Mutating a nanobody against a bacterial peptidyl-prolyl cis-trans isomerase

The target is a bacterial peptidyl-prolyl cis-trans isomerase: MSTTPSSELQITDTRTGDGAEARAGQTVTVHYTGWLYQNGQQGAKFDSSRDRNDPFRFPLGAGHVIKGWDEGVAGMKVGGQRTLIIPPDMGYGARGAGGLIPPHATLKFDVELLGVSG

The starting nanobody, numbered sequentially along its chain, is: EVQLQASGGGLVQAGGSLRLSCAASRSLSSYSVMGWYRQAPGKQRELVASITGEGTTHYPDSVKGRFAISRDNAENTVYLQMNSLKPEDTAVYYCNTFNRVGRQFWGQGTQVTVSS

The predicted pose of the binder on its target:
């Protein structure tokens, strides 16, 4: 599945939730871990809300997060988990971000949906 | 919504120094990354320094050893000390922040001109 680079967002449900569905316009609460993804393999971790014990909230579909998240989290149900493989065009592009995300980086995220409001 | 206000640019002779500052309009999380980018005419915007809330820094080779970034979390301000300036450092300098999964916020640029 993850052995071939892709220019498209790849979404794999690793657990389907049984709660409310996340839809654009709602505020969602997630736990996540993010890694660089190179040559079809998971690389260095660059962030995790679990390491902070601080679930992350954001308005879904509002452009407050990278495009791969706005598209990749939509449709999750509370209690669900997804793996997202996000191409650079849906992440931080050719420039990267802050030296933490290199130019042209593909990103891997594991996301757990904890709640939906709104 | 975060607004970033950069200042401190100007004209300086080669070999000289400048200190840039950038204030955020509100408090930023400790895991936010703040940074400085620059853009010369006809070139793409490039990173010159970044710093995490924990104090971890990153510099490209072109400025390493000459530029130093620092951060005052209590004042929501990031600084860029630029030493041993060269004409090729001439650019508009932009400050920036992001929270590692979010969109990036950009300040207005401040011009730095290094004369021979």
């Amino acid at each position: 599945m993850s052995t071939t680079p892709s220019s498209e967002l790849q979404i794999t449900d690793t657990r389907t939730g049984d709660g409310a569905e996340a839809r654009a316009g709602q505020t969602v609460t997630v736990h996540y871990t993010g890694w660089l993804y190179q040559n079809g393999q998971q690389g260095a971790k660059f962030d995790s809300s679990r390491d902070r014990n601080d679930p992350f909230r954001f308005p879904l579909g509002a452009g407050h997060v990278i495009k791969g998240w706005d598209e990749g989290v939509a449709g999750m149900k509370v209690g669900g988990q997804r793996t997202l493989i996000i191409p650079p065009d849906m992440g931080y592009g050719a420039r990267g971000a802050g030296g933490l995300i290199p130019p042209h980086a593909t990103l891997k995220f594991d996301v757990e949906l904890l709640g939906v409001s709104g | 919504e975060v607004q970033l206000q950069a200042s401190g640019g100007g004209l300086v002779q080669a070999g000289g120094s400048l200190r840039l500052s950038c204030a955020a309009s509100r408090s930023l999380s400790s895991y936010s990354v703040m940074g400085w980018y620059r853009q010369a005419p006809g070139k793409q915007r490039e990173l010159v320094a970044s710093i995490t809330g924990e104090g971890t820094t990153h510099y490209p080779d072109s400025v390493k050893g000459r530029f130093a970034i620092s951060r005052d979390n209590a004042e929501n301000t990031v600084y860029l000390q630029m030493n041993s300036l060269k004409p090729e450092d001439t650019a508009v300098y932009y400050c920036n922040t992001f929270n590692r999964v979010g969109r990036q916020f950009w300040g207005q640029g401040t011009q730095v001109t290094v004369s021979s």

All structures and changes in binding described here come from computation, not measurement.

1. The first trial makes Gly102Ser in the nanobody's CDR3, where the glycine backbone hydrogen-bonds to target Tyr92. The mutation is predicted to improve binding, and this design becomes the template. Serine keeps that bond and adds no contact, while framework Trp106 loses touch with target Arg95. The contacts do not explain the gain, though replacing glycine may steady the loop.

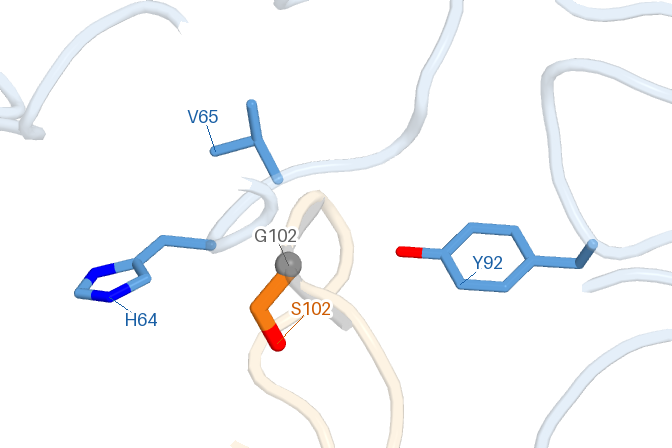
Gly102Ser beside target His64, Val65 and Tyr92, with the old side chain in gray, the new one in orange and target residues in blue. In every panel, a dashed line is a polar contact in that particular model; the text follows the consensus of the predictions, so the two can differ.

2. Tyr31Leu replaces a CDR1 ring that rests against target Arg52. The result is a large predicted loss. Leucine still reaches Arg52, and among smaller shifts elsewhere, binder Phe98 loses target Ile101. An aromatic face probably suits the arginine's flat, charged group better than a branched aliphatic chain does.

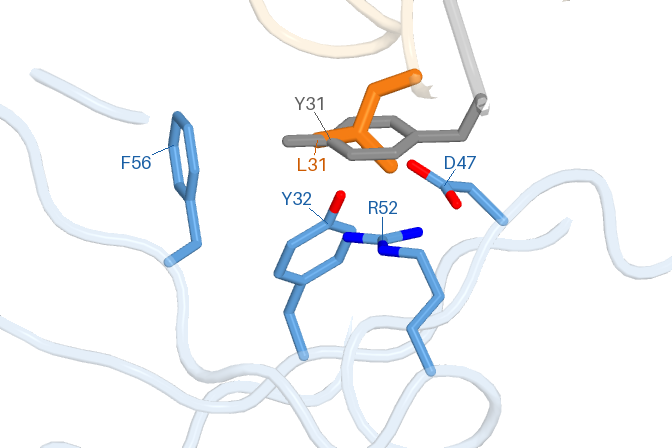
Tyr31Leu with target Tyr32, Asp47, Arg52 and Phe56.

3. Next comes Ser50Ala/Phe98Leu/Ser102Asn. Ser50, in CDR2, hydrogen-bonds to the backbone of target Gly98; Phe98, in CDR3, lies against target Tyr92, Ala97 and Ile101; and Ser102 has its backbone bond to Tyr92. The combination is predicted to impair binding severely. No reliable binding geometry emerges. Losing both a hydroxyl and a ring beside the same target loop could be responsible, but the mutations cannot be separated.

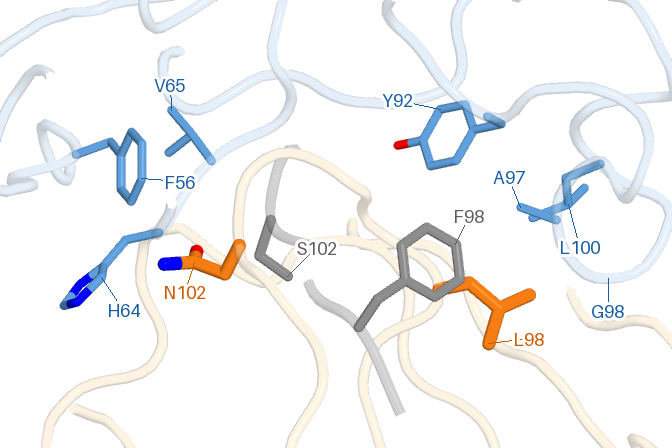
Phe98Leu and Ser102Asn with target His64, Tyr92, Ala97 and Gly98.

4. In Thr56Asn/Arg100Phe/Gln104Glu, the CDR2 threonine has no lasting target contact. Arg100, in CDR3, touches target Asp47 and Leu100 and hydrogen-bonds to the Phe46 backbone, while Gln104 lies against target Tyr92 and Ala97 and bonds to the Gly96 backbone. A predicted gain makes this the new template. Phe100 trades the bond to Phe46 for nonpolar contact with it, and Glu104 trades the bond to Gly96 for a salt bridge with target Arg95. Asn56 stays clear of the target. Elsewhere, binder Val33, Phe98 and Trp106 pick up target Leu100, Gly98 and Arg95, respectively. The ring and the charge pair are both plausible contributors, though neither is isolated here.

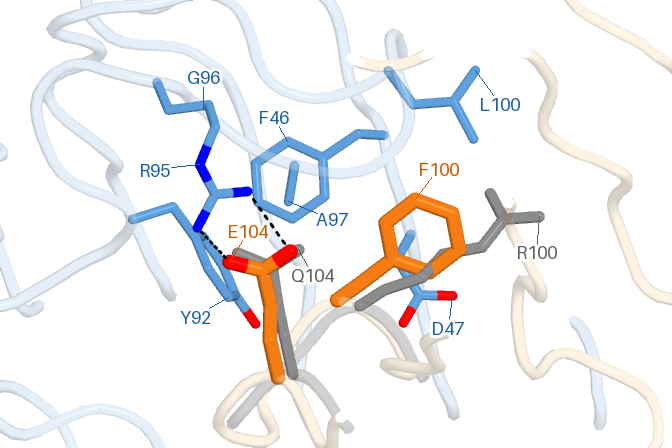
Arg100Phe and Gln104Glu with target Phe46, Asp47, Tyr92, Arg95 and Leu100.

5. Tyr31Trp returns to the CDR1 tyrosine that leans on target Arg52. It is predicted to be beneficial and is carried into the template. Tryptophan keeps Arg52 and also reaches target Phe56. Taken with the leucine result, this suggests that the site rewards a broad aromatic surface able to span both residues.

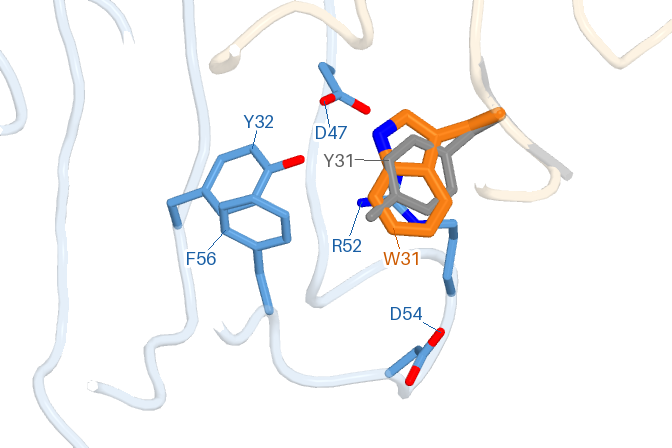
Tyr31Trp with target Arg52, Asp54 and Phe56.

6. Trp31Leu/Phe100Pro/Ser102Gly alters the tryptophan on target Arg52 and Phe56, the phenylalanine on target Phe46, Asp47 and Leu100, and the serine whose backbone bonds to target Tyr92. The predicted loss is large, and the complex cannot be modelled with confidence. Leucine at 31 has already fared poorly, glycine undoes the first trial, and proline removes a ring while restricting the backbone, so all three may contribute.

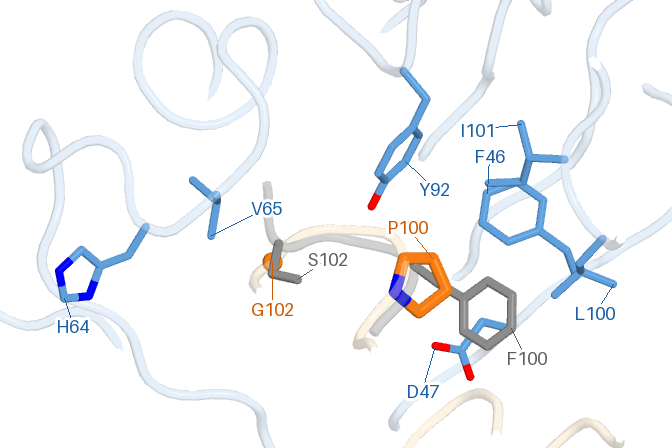
Phe100Pro and Ser102Gly with target Phe46, Asp47, Tyr92 and Leu100.

7. Trp31Tyr/Asn99Asp/Phe100Arg restores the starting residues at the two aromatic positions and changes CDR3 Asn99, which only grazes target Tyr32, Asp47 and Phe56. This is predicted to be strongly deleterious. Tyr31 no longer reaches Phe56, and binder Val33 and Phe98 lose contacts with the target's Gly98 to Ile101 stretch. Arg100 forms a salt bridge with target Asp47, but that does not rescue the combination. Reduced aromatic packing is a likely cause, and Asp99 may also be repelled by Asp47.

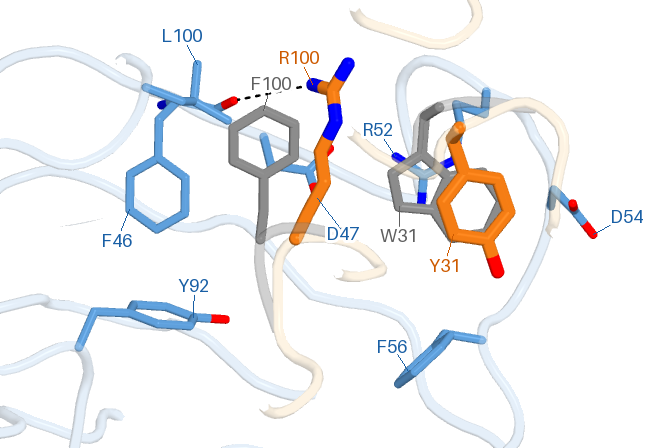
Phe100Arg and Trp31Tyr with target Phe46, Asp47, Arg52 and Phe56.

8. Val101Gln changes the CDR3 residue that sits among target Tyr32, Phe56, Trp69 and Phe109, with backbone hydrogen bonds to target Ile66 and Tyr92. The mutation is predicted to impair binding. Glutamine keeps the backbone bonds, still touches Phe56, Trp69 and Phe109, and hydrogen-bonds to Tyr32. That bond probably fails to repay the cost of burying a polar amide in an aromatic pocket.

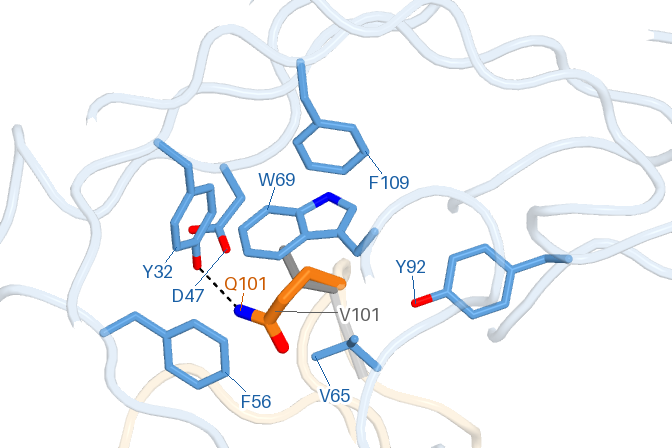
Val101Gln among target Tyr32, Phe56, Trp69 and Phe109.

9. Asn99His tests on its own the position that brushes target Tyr32, Asp47 and Phe56. A large predicted loss follows. Histidine hydrogen-bonds to target Arg52 and presses against Phe56, but binder Val101 loses its backbone bond to target Tyr92, and binder Phe98 loses target Ile101. The larger side chain seems to make its new contacts by unseating its neighbours in CDR3.

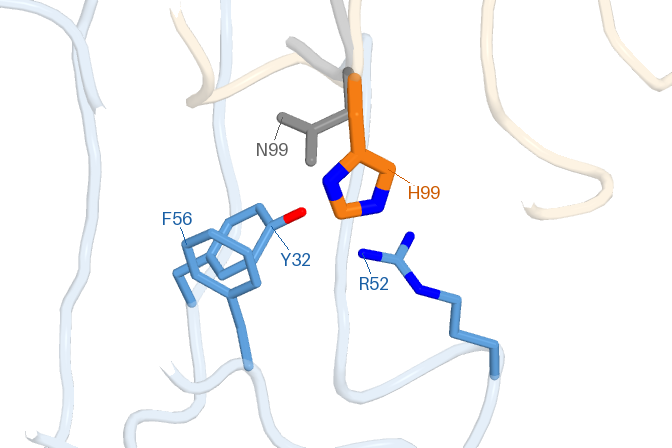
Asn99His with target Tyr32, Arg52 and Phe56.

10. Asn99Asp/Phe100Tyr/Ser102Gly combines changes at that lightly engaged asparagine, the ring against target Phe46, Asp47 and Leu100, and the serine bonded to target Tyr92. Together they are predicted to impair binding greatly. The model finds no dependable placement for the nanobody. An acid near target Asp47, an added hydroxyl and a more flexible loop are all possible causes.

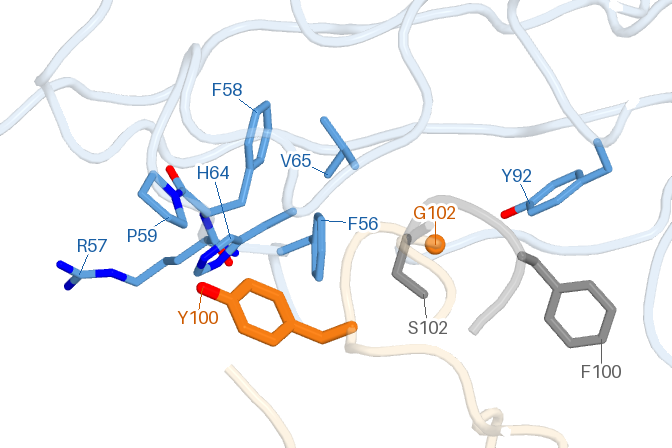
Phe100Tyr and Ser102Gly, laid onto the template's pose, with target Phe56, His64, Val65 and Tyr92.

11. Trp31Gln/Phe100Tyr/Ser102Leu again changes the rings on target Arg52 and Phe46 and the serine beside target Tyr92. The predicted effect is strongly deleterious. Gln31 keeps Arg52 but loses target Phe56. Tyr100 adds target Ile101 but loses the backbone bond that Phe100 makes to Tyr92, and Leu102 gains target His64. Giving up the ring at 31 fits the earlier trials as an explanation, although the other mutations may share the cost.

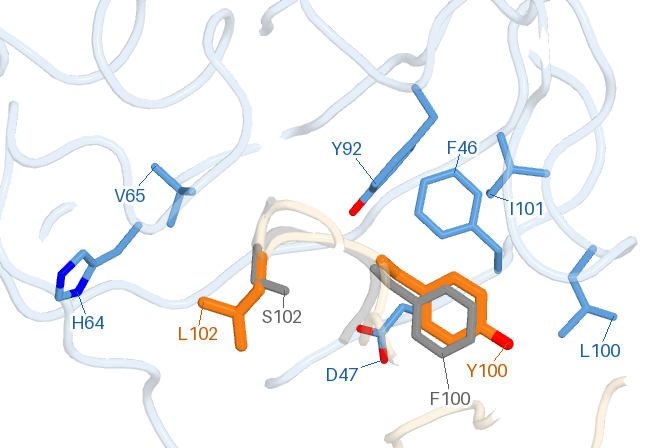
Phe100Tyr and Ser102Leu with target Phe46, His64, Tyr92 and Ile101.

12. The next trial is Val33Ser/Phe98Tyr/Arg103Gln. Val33, in CDR1, touches target Leu100, and Phe98 nestles against target Tyr92, Ala97, Gly98 and Ile101. Arg103, in CDR3, hydrogen-bonds to the backbone of target Gly63 and pairs backbone to backbone with target His64. The outcome is a large predicted loss, with no trustworthy model of the complex. Adding hydroxyls at two nonpolar contacts may be costly, but this trial cannot single them out.

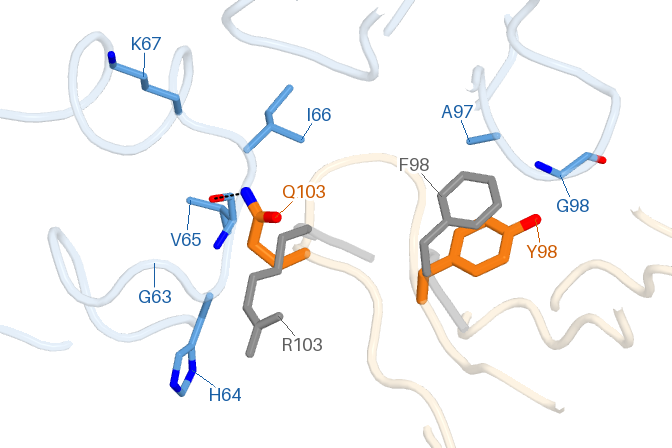
Phe98Tyr and Arg103Gln with target Gly63, His64, Ala97 and Gly98.

13. Arg103Tyr changes only the arginine bonded to target Gly63 and His64. It is predicted to impair binding sharply. Tyrosine lies along target Gly63, Val65 and Ile66 and bonds to the Lys67 backbone, but both original hydrogen bonds disappear. Binder Glu104 also loses target Tyr92, and framework Tyr37 loses target Arg95. Accommodating the ring apparently pulls this part of CDR3 out of register.

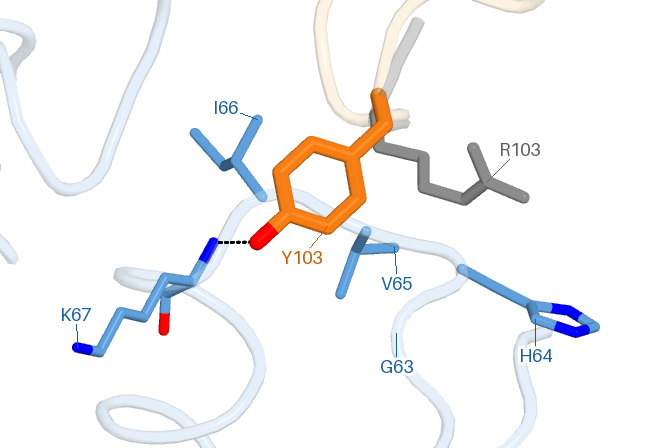
Arg103Tyr along target Gly63, His64, Val65, Ile66 and Lys67.

14. Arg103Val puts a short, branched side chain at the same site beside target Gly63 and His64. This is predicted to be neutral, and the template keeps its arginine. Valine gives up the Gly63 bond but preserves the backbone pairing with His64 and touches His64 and Val65. Binder Tyr37 again loses target Arg95, so that alone is unlikely to explain the tyrosine result. The backbone pairing appears to matter more here than the positive charge.

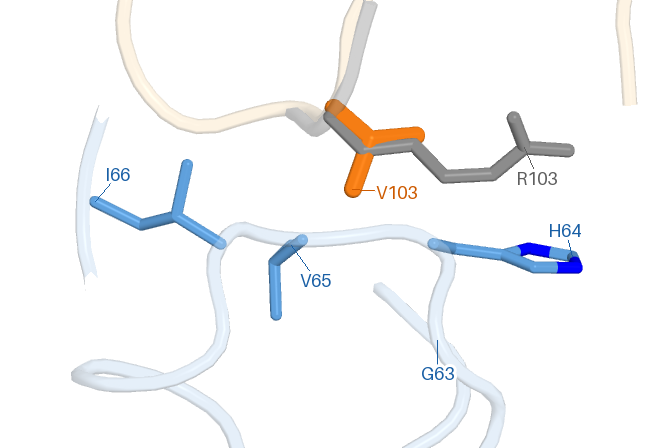
Arg103Val with target Gly63, His64, Val65 and Ile66.

15. Trp31Tyr/Ser50Arg/Asn99Asp changes the ring spanning target Arg52 and Phe56, the serine bonded to target Gly98, and the asparagine near target Asp47. A large loss is predicted, and the nanobody's position is left uncertain. Arginine may be too long for the close approach to Gly98, but the smaller ring and the new acid confound that reading.

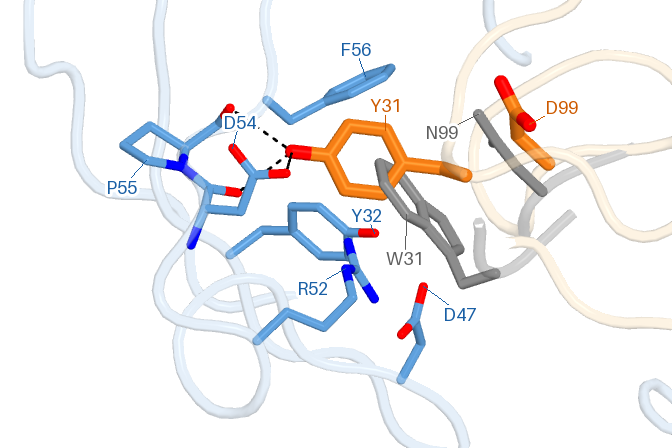
Trp31Tyr and Asn99Asp with target Tyr32, Asp47, Arg52 and Phe56.

16. Phe98Ile/Val101Ile/Arg103Thr places beta-branched residues at the ring against target Tyr92, the valine in the target's aromatic pocket, and the arginine paired with target His64. The set is predicted to be highly deleterious and yields no convincing arrangement of the two proteins. Since valine is tolerated at 103, the similarly shaped threonine seems a less likely cause than losing the ring or overfilling the pocket.

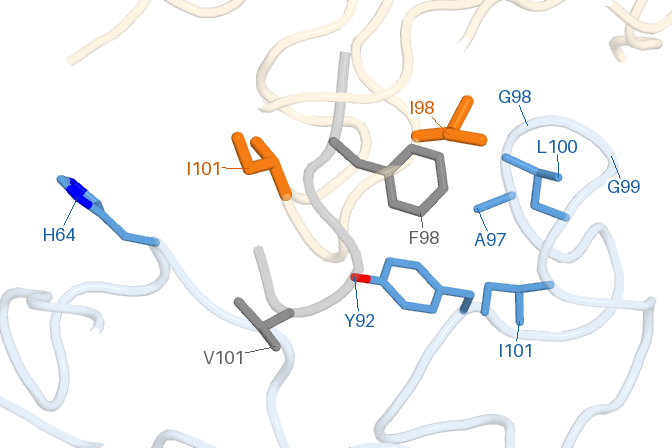
Val101Ile and Phe98Ile, laid onto the template's pose, with target His64, Tyr92, Ala97 and Ile101.

17. Phe100Leu replaces just the ring that meets target Phe46, Asp47 and Leu100. It brings a large predicted loss. The leucine retains only Asp47 and loses the backbone bond to target Tyr92, while binder Phe98 slips away from target Ile101. Hydrophobicity alone seems insufficient, and the ring's reach probably helps seat the surrounding loop.

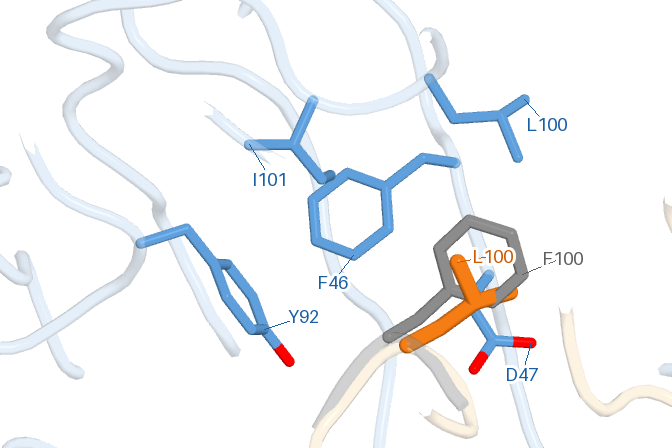
Phe100Leu with target Phe46, Asp47, Tyr92, Leu100 and Ile101.

18. Thr52Val swaps a hydroxyl for a methyl group at a CDR2 position in only slight contact with target Leu100. The change is predicted to impair binding. Valine sits more firmly against Leu100, while binder Tyr37 loses target Arg95, as it does in the neutral valine variant at 103. These contacts give no clear reason for the loss.

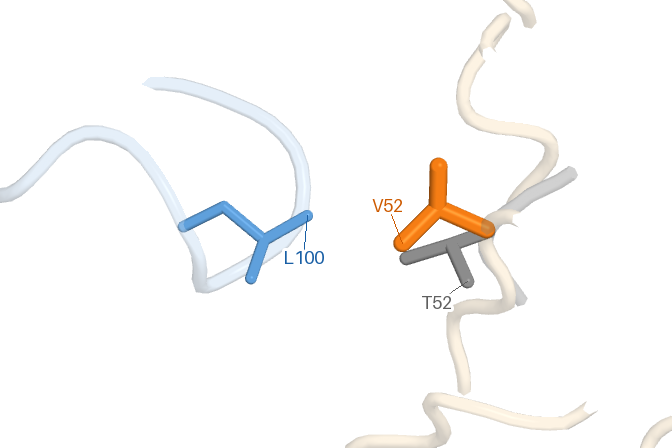
Thr52Val beside target Leu100.

19. Val33Ile lengthens the CDR1 side chain that touches target Leu100. It is predicted to be deleterious. Isoleucine keeps that contact, and binder Phe100 gains one with target Ile101. Slight crowding is possible, but the contacts do not account for the result.

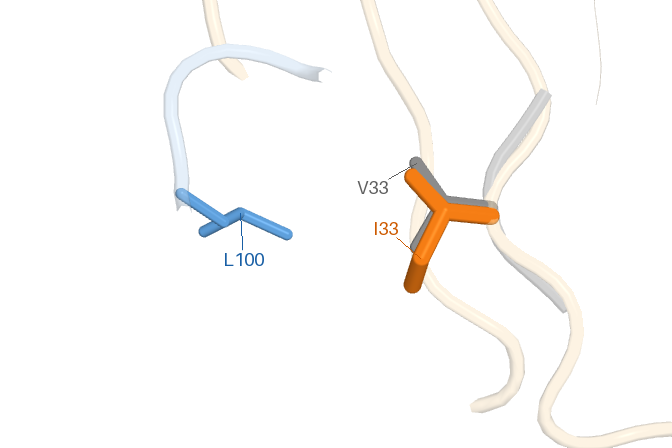
Val33Ile beside target Leu100.

The best design is the template from trial 5, carrying Tyr31Trp/Thr56Asn/Arg100Phe/Gly102Ser/Gln104Glu. Its interface is modelled with confidence, and it is predicted to bind far better than the starting nanobody.

Its sequence is: EVQLQASGGGLVQAGGSLRLSCAASRSLSSWSVMGWYRQAPGKQRELVASITGEGNTHYPDSVKGRFAISRDNAENTVYLQMNSLKPEDTAVYYCNTFNFVSREFWGQGTQVTVSS

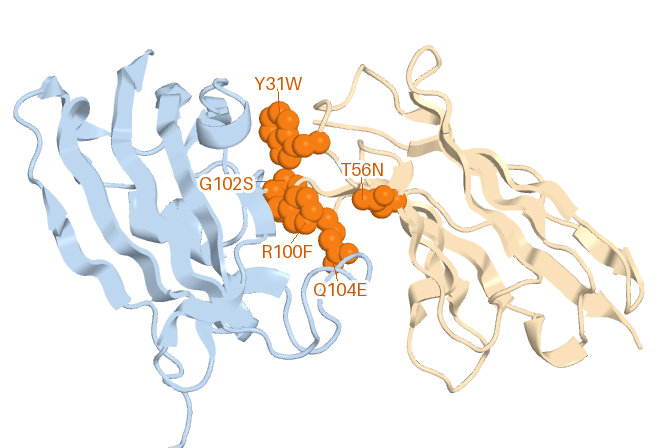
The final complex, with the target in pale blue, the nanobody in pale orange and side chains that differ from the start as orange spheres.

The predictions favor a binder whose CDR3 seats a compact nonpolar residue, Val101, among target Tyr32, Phe56, Trp69 and Phe109, held by backbone bonds to target His64, Ile66 and Tyr92. Aromatic side chains flank that anchor: tryptophan at binder position 31 spans target Arg52 and Phe56, and phenylalanine at 100 meets target Phe46 and Leu100. Serine is preferred to glycine at 102, while 103 accepts arginine or valine, both of which preserve the backbone pairing.

Against the target loop from Arg95 to Ile101, the favored design keeps a ring at binder position 98, a small hydrogen-bonding serine at 50, and a glutamate at 104 that pairs with Arg95. These positions were changed only in combinations, so their individual requirements are less certain.

The predictions argue against leucine at binder positions 31 or 100, a polar amide at 101, and bulky rings at 99 or 103. Every combination containing Asp99 also fares poorly, and neither Ile33 nor Val52 improves on the original residue beside target Leu100. Across these models, a new contact is seldom worthwhile if it disturbs the backbone hydrogen bonds of CDR3.